# Nanobody design against an Enhancer of rudimentary family protein

The target was a eukaryotic Enhancer of rudimentary family protein, or possibly one domain of it.

Target sequence: MSHPRDNRSSYQTQQAGHRSGPRKEKVQKHTIVLVQFTADRKTRTYSDFESVGAAMEGILKLYEQKLKTMNPSAARITYDIKDLYDYIDSLVDMSCMVYNPELQAYNPFNKDWIKQRLLVQLKKMAGQRA

Starting nanobody sequence: QVQLQESGGGLVQPGGSLRLSCAASGTTSIIPFMGWYRQAPGKERELVASILSSGRIFYAESVEGRFTISRDNVKNTLYLQMNSLKPEDTAMYYCRDALSGSWGQGTQVTVSS

All structures and binding changes described here were predicted by computer, and none was measured in the lab.

## CDR2 and CDR3 against the target's helices

The first variant changed the binder's Leu52 to Trp and Leu99 to Tyr (numbered sequentially along the chain, not by an antibody scheme). What these swaps did, basically, was cut predicted binding sharply. Leu52 in CDR2 had rested against target Tyr79 and Asp83, and Leu99 in CDR3 against target Tyr87 and Ser90. The variant could not be placed reliably, so crowding by the larger rings was only a guess.

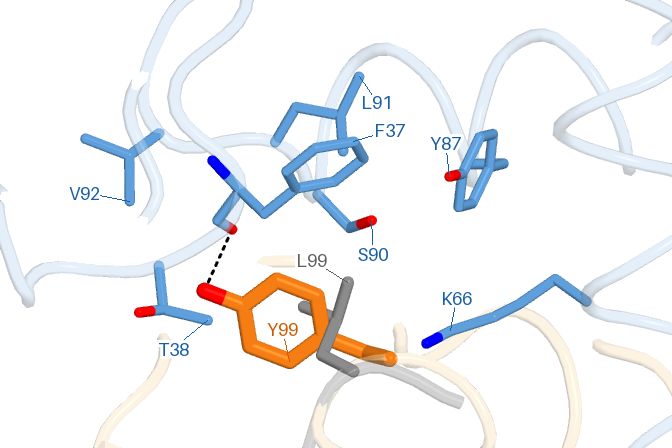
Leu99 to Tyr near target Lys66, Tyr87 and Ser90, with the old side chain gray, the new one orange and target residues blue. Here and below, any dashes link polar atoms that lie close in one sampled model; a bond that most other predictions lack is treated as absent in the text.

The variant with binder Arg56 to Asn and Asp97 to Gly lost much of its predicted affinity. Arg56 had lain along the target's Thr78–Asp80 loop and formed a salt bridge with Asp80, whereas Asp97 only grazed target Met70. No dependable pose emerged, but short, neutral Asn could not have supplied that charge pair.

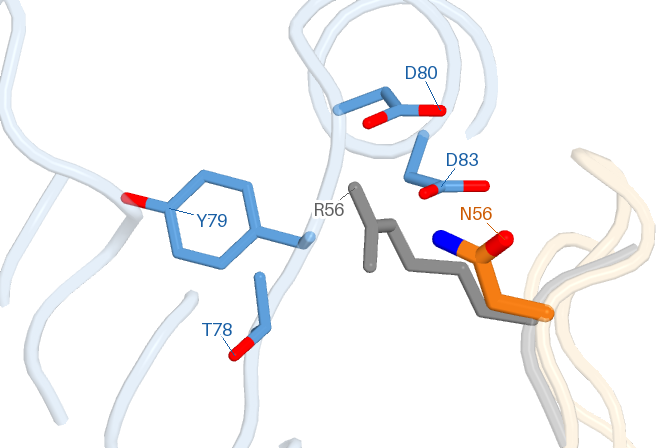
Arg56 to Asn near target Thr78, Tyr79 and Asp80, with the variant overlaid on the parent's pose.

Changing binder Leu52 to Pro and Ser53 to Gly was a heavy loser for modelled binding. Ser53 had hydrogen-bonded to target Asp83 and Asp86. Gly has no hydroxyl to offer those acids, and Pro may have distorted CDR2, although the pose was too uncertain to tell.

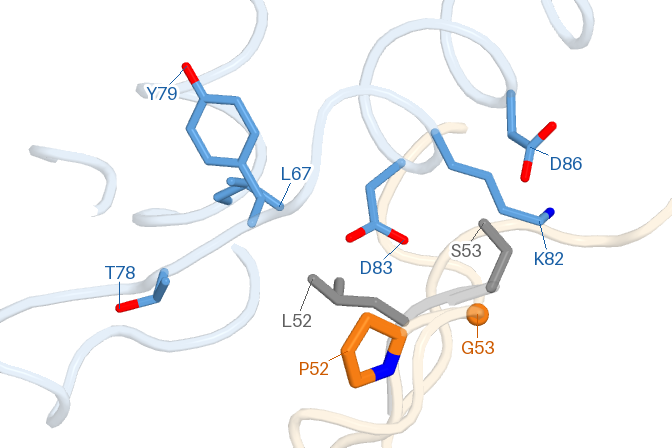
Leu52 to Pro and Ser53 to Gly near target Tyr79, Asp83 and Asp86, overlaid on the parent's pose.

The sequence containing Arg96 to Ser and Ala98 to Val, both in CDR3, was predicted to bind more loosely. Ser96 gave up Arg's contact with target Met70. Val98 leaned on Met70 instead, but the backbone hydrogen bond from binder position 98 to target Lys66 disappeared, apparently an unfavorable exchange overall.

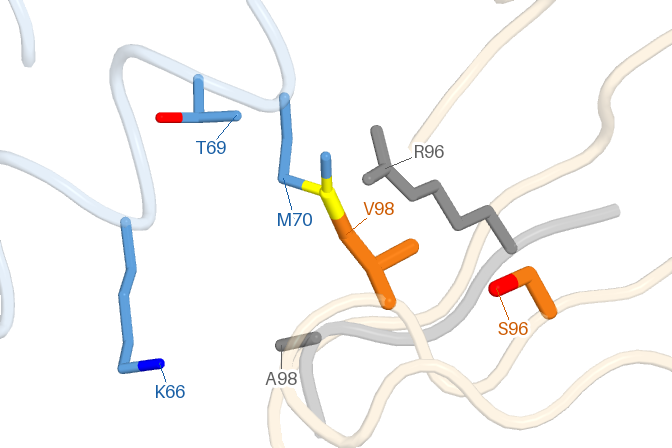
Arg96 to Ser and Ala98 to Val near target Lys66, Thr69 and Met70.

Following binder Arg56 to Tyr and Leu99 to Ser, the complex showed severely impaired binding in the model. Tyr56 still lay along the target's Thr78–Asp80 loop, but without the salt bridge. Little Ser99 no longer covered target Tyr87 and only brushed Lys66 and Ser90. Either loss could have mattered.

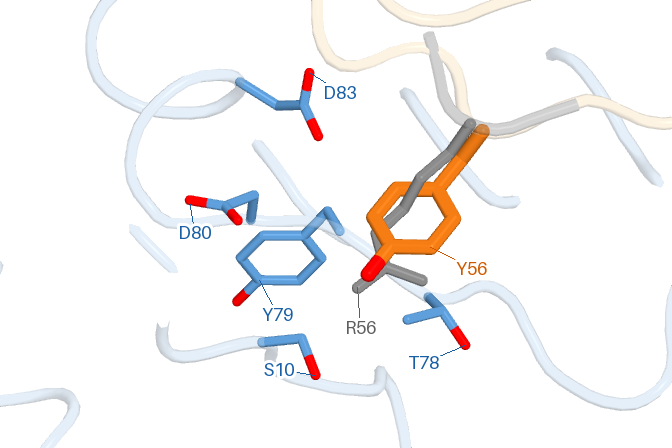
Arg56 to Tyr beside target Thr78, Tyr79, Asp80 and Asp83.

With Ser53 to Asn and Phe58 to Met in CDR2, predicted binding appeared greatly diminished. Phe58 had made only glancing contact with target Asn71, so suspicion fell on Ser53 and its bonds to target Asp83 and Asp86. Without a trustworthy pose, this remained an inference.

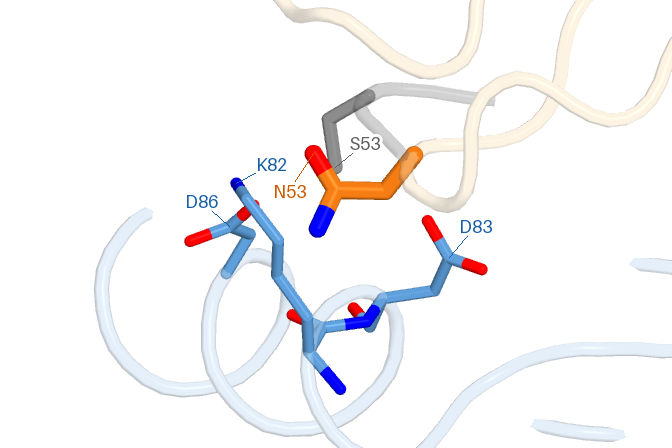
Ser53 to Asn near target Lys82, Asp83 and Asp86, overlaid on the parent's pose.

## The surface around target Leu67 and Met70

What binder Ala98 to Met and Leu99 to Phe did together was boost predicted binding. Met98 traded the backbone hydrogen bond to target Lys66 for packing against Met70. Where Leu99 had met target Tyr87 and Ser90, Phe99 spanned Tyr63, Lys66, Leu67 and Tyr87. Its ring plausibly covered this largely nonpolar surface better, though neither swap was tested alone. Binder Tyr37 lost its hydrogen bond to the backbone of target Met70, while binder Arg56 gained one to target Thr78. This variant became the parent sequence.

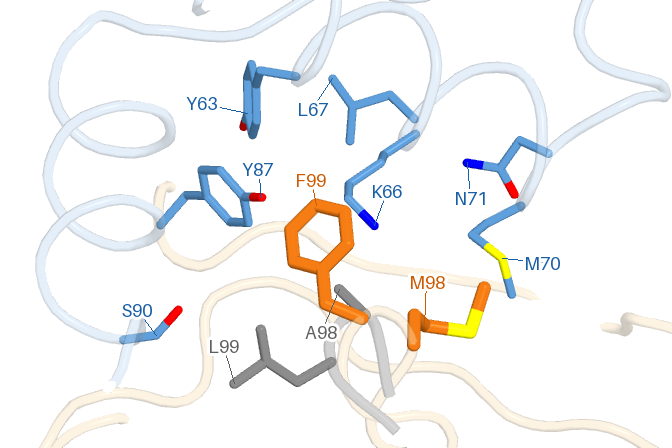
Ala98 to Met and Leu99 to Phe near target Tyr63, Lys66, Leu67, Met70 and Tyr87.

The variant with Phe33 to Tyr in CDR1 and Ile57 to Ala in CDR2 gained predicted affinity. Tyr33 sat against target Leu67 and Met70 just as Phe had, and position 57 had no lasting target contact before or after, so their own contacts did not explain the gain. Elsewhere, binder Ser54 gained a hydrogen bond to target Asp80 and binder Phe99 reached target Met70, while binder Ser50 lost its bond to target Asn71. Both swaps were carried into the new parent sequence.

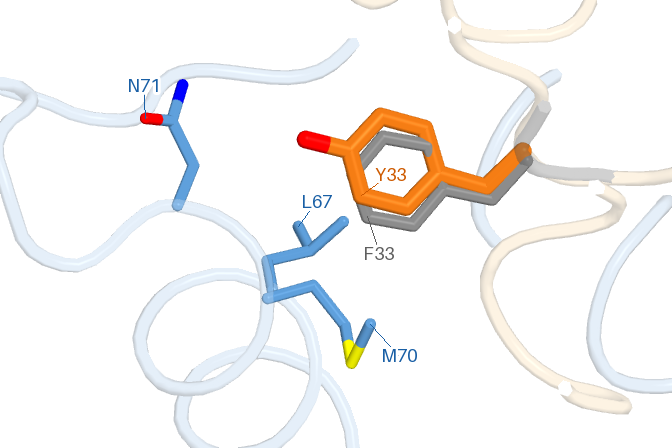
Phe33 to Tyr beside target Leu67, Met70 and Asn71.

## Target Tyr79 and the nearby aspartates

The pairing of binder Leu52 to Phe and Arg96 to Leu was a loser for computed binding. Phe52 kept Leu's partners and added target Leu67 and Ile77, but neighboring binder Ser53 lost its hydrogen bonds to target Asp83. Leu96 also dropped Arg's faint contact with target Met70. The extra packing may have come at the expense of CDR2's polar fit.

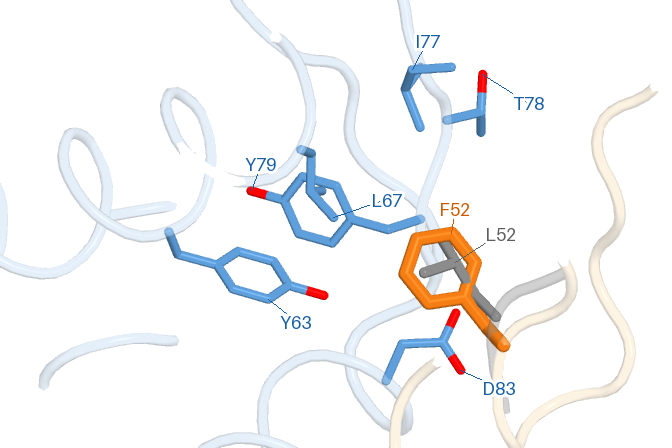
Leu52 to Phe among target Leu67, Ile77, Tyr79 and Asp83.

The sequence containing binder Pro32 to Ile and Ser54 to Gly bound more loosely in the prediction. Ile32 added target Asp86 to Pro's contacts with Tyr87 and Ser90. Gly54 kept a backbone bond to target Asp83 but lost the hydroxyl's bonds to Asp80 and Asp83, and binder Ser53 let go of Asp83 too. The thinner hydrogen-bond network was a likely cost.

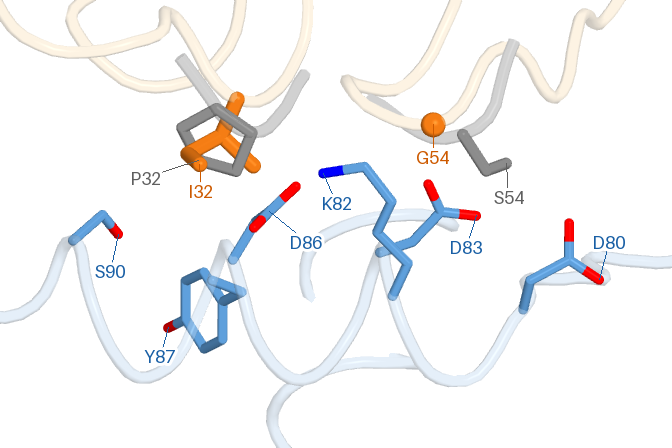
Pro32 to Ile and Ser54 to Gly near target Asp80, Asp83, Asp86 and Tyr87.

Following binder Leu52 to Tyr and Arg96 to Tyr, modelled binding was badly impaired. Tyr52 reached beyond Leu's contacts to target Leu67 and hydrogen-bonded to the backbone of Thr78, while Tyr96, like Arg, scarcely met target Met70. Binder Arg56 lost its own bond to Thr78, and binder Ser53 its backbone bond to target Asp83. Again, a ring at 52 seemed to unsettle its neighbors.

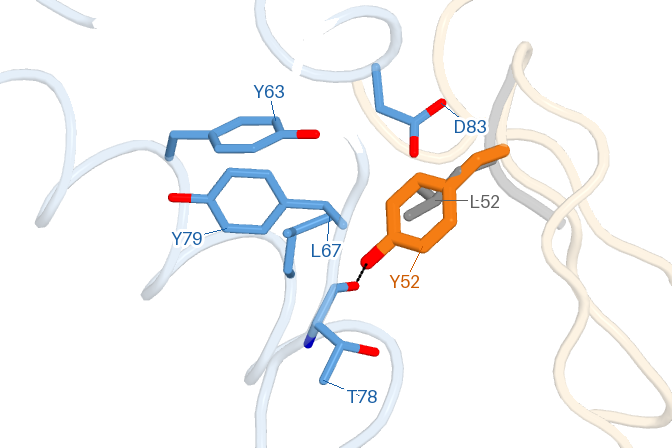
Leu52 to Tyr near target Leu67, Thr78, Tyr79 and Asp83.

## The aromatic contacts of the three CDRs

In the presence of binder Phe58 to His and Phe99 to Met, predicted binding appeared essentially unaffected. His58 retained Phe's contact with target Ile77. Met99 covered less of the target, keeping Lys66 and Tyr87, but added a backbone hydrogen bond to Lys66 that may have compensated. The parent sequence was kept.

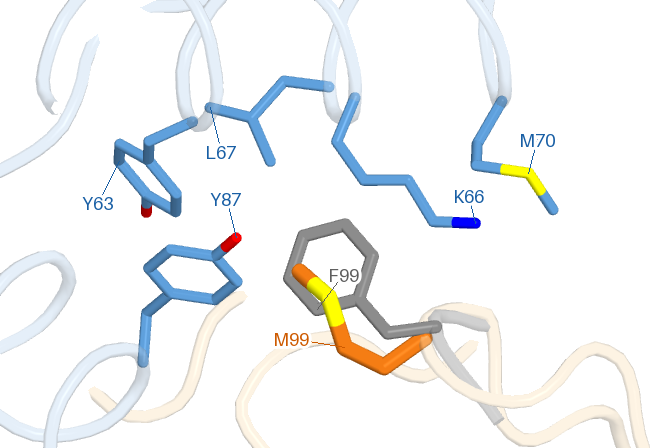
Phe99 to Met near target Tyr63, Lys66, Leu67, Met70 and Tyr87.

Binder Tyr33 to Arg with Phe58 to His reduced predicted binding drastically. The nanobody took a different pose, in which Arg33 left target Leu67 and Met70 for target Tyr99 and Tyr106, and His58 had no stable partner. Because His58 had been tolerated in the previous variant, the likelier cause was a charge facing a greasy surface.

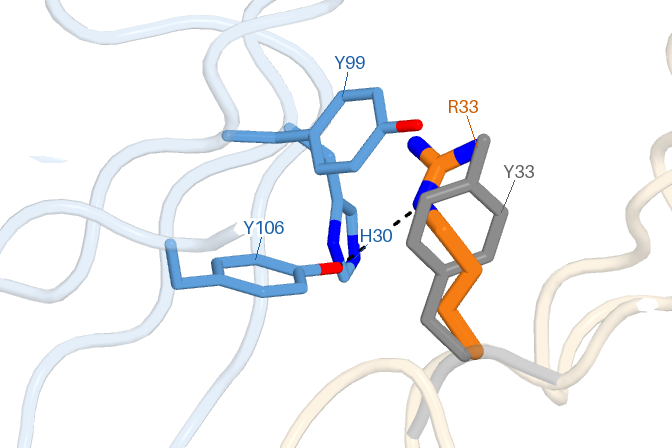
Tyr33 to Arg near target His30, Tyr99 and Tyr106, with the old binder overlaid on the new pose.

## The CDR2 serines and their neighbors

The variant with binder Leu52 to Lys and Arg96 to Trp lost a great deal of predicted affinity. Lys52 formed a salt bridge with target Asp83 and a hydrogen bond to the Thr78 backbone, but stopped packing against Tyr79. Trp96 met target Thr69 rather than Met70. The pose shifted and binder Ser53 lost its bonds to Asp83, suggesting that the new charge pair competed with existing contacts.

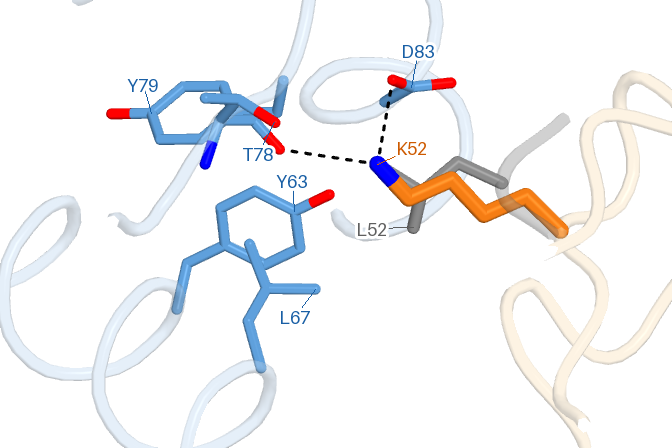
Leu52 to Lys near target Thr78, Tyr79 and Asp83.

Binder Ser53 to Asn with Phe99 to Arg was a major loser for modelled binding. Asn53 bonded to target Asp86 but no longer to Asp83. Arg99 abandoned the whole surface that Phe had covered and merely skimmed target Ser90. Both the polar and the nonpolar anchors therefore seemed weakened.

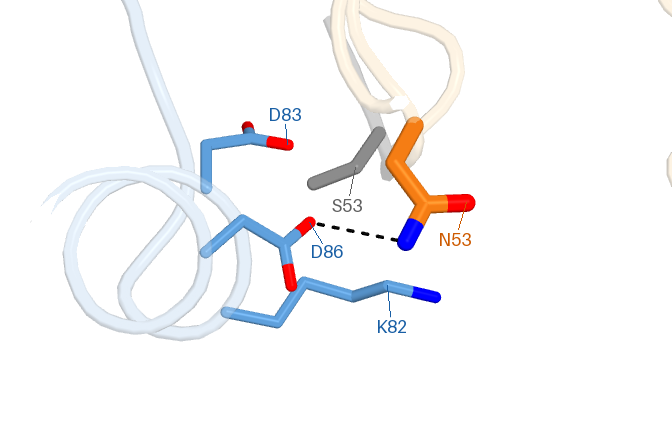
Ser53 to Asn beside target Lys82, Asp83 and Asp86.

The sequence containing binder Leu52 to Thr and Phe58 to Tyr was expected to bind more loosely. Thr52 hydrogen-bonded to target Asp83 but lost Tyr79. Tyr58 moved from target Ile77 to Asn71 and Ala74 and bonded to the Thr78 backbone. The new hydrogen bonds apparently did not repay the lost nonpolar packing.

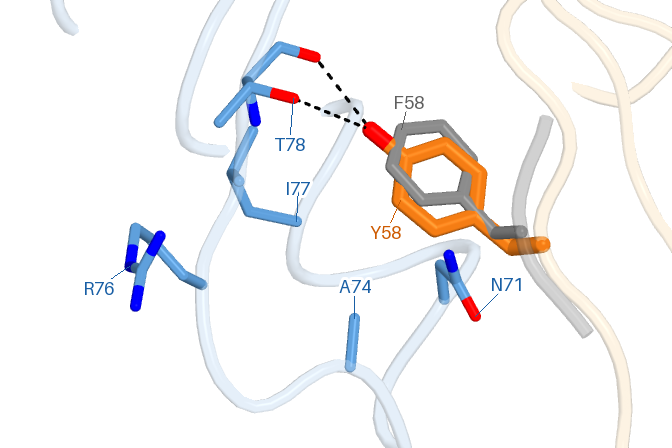
Phe58 to Tyr near target Asn71, Ala74, Ile77 and Thr78.

Following Ile30 to Leu in CDR1 and Ser53 to Tyr in CDR2, the complex showed far weaker predicted binding. Leu30 lay against target Asp86 as Ile had. Tyr53 hardly reached target Asp83 and Asp86 and lost Ser's hydrogen bonds to both, while binder Ser54 lost its bond to target Asp80. A hydroxyl on a bulky ring seemed a poor substitute for one close to the backbone.

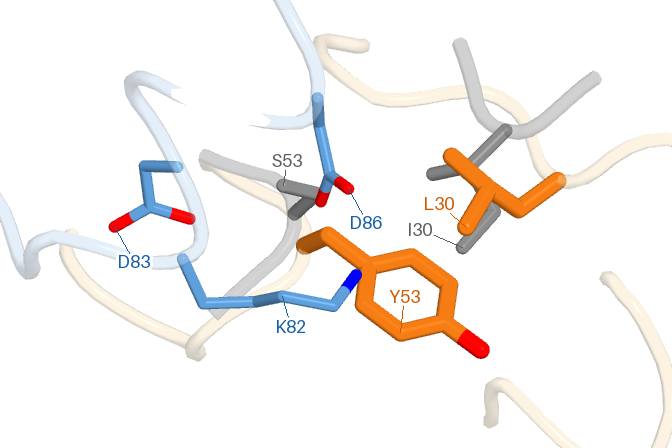
Ile30 to Leu and Ser53 to Tyr near target Lys82, Asp83 and Asp86.

## The whole interface

The best design carried Phe33 to Tyr, Ile57 to Ala, Ala98 to Met and Leu99 to Phe. It had a confidently modelled interface and was predicted to bind far better than the starting nanobody.

Final sequence: QVQLQESGGGLVQPGGSLRLSCAASGTTSIIPYMGWYRQAPGKERELVASILSSGRAFYAESVEGRFTISRDNVKNTLYLQMNSLKPEDTAMYYCRDMFSGSWGQGTQVTVSS

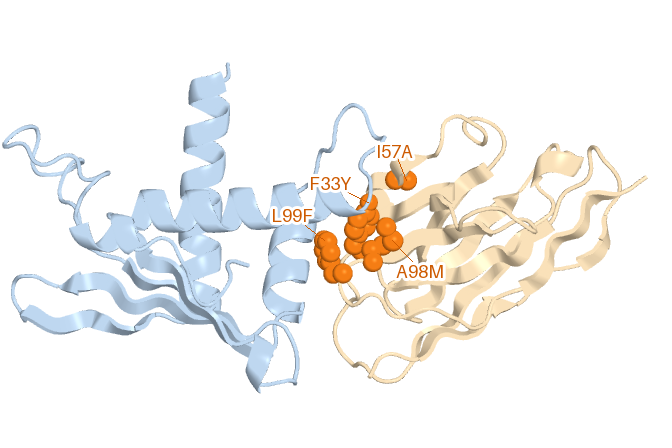
The final complex, with the target pale blue, the binder pale orange and the side chains that differ from the start as orange spheres.

Because swaps always came in pairs, preferences at single positions were inferences. Against target Tyr63, Lys66, Leu67, Met70 and Tyr87, the predictions favored large, uncharged binder side chains: Tyr33, Met98 and Phe99, with Met a possible alternative at 99. Binder Ile30 and Pro32 covered the adjoining Asp86, Tyr87 and Ser90 of the target.

Against target Asp80, Asp83 and Asp86, the predictions favored small hydrogen-bond donors at binder 53 and 54, both Ser, and a long positive side chain, Arg, at 56. Medium-sized, nonpolar binder Leu52 fitted beside them against target Tyr79, and binder Phe58 or His58 met target Ile77.

The predictions argued against Arg at binder 33 or 99, Ser at 99, and replacing Leu52, Ser53, Ser54 or Arg56. Every variant that replaced binder Arg96 also fared worse, though its sparse contacts did not explain why. Above all, they disfavored new contacts gained at the cost of the serines' hydrogen bonds to target Asp83.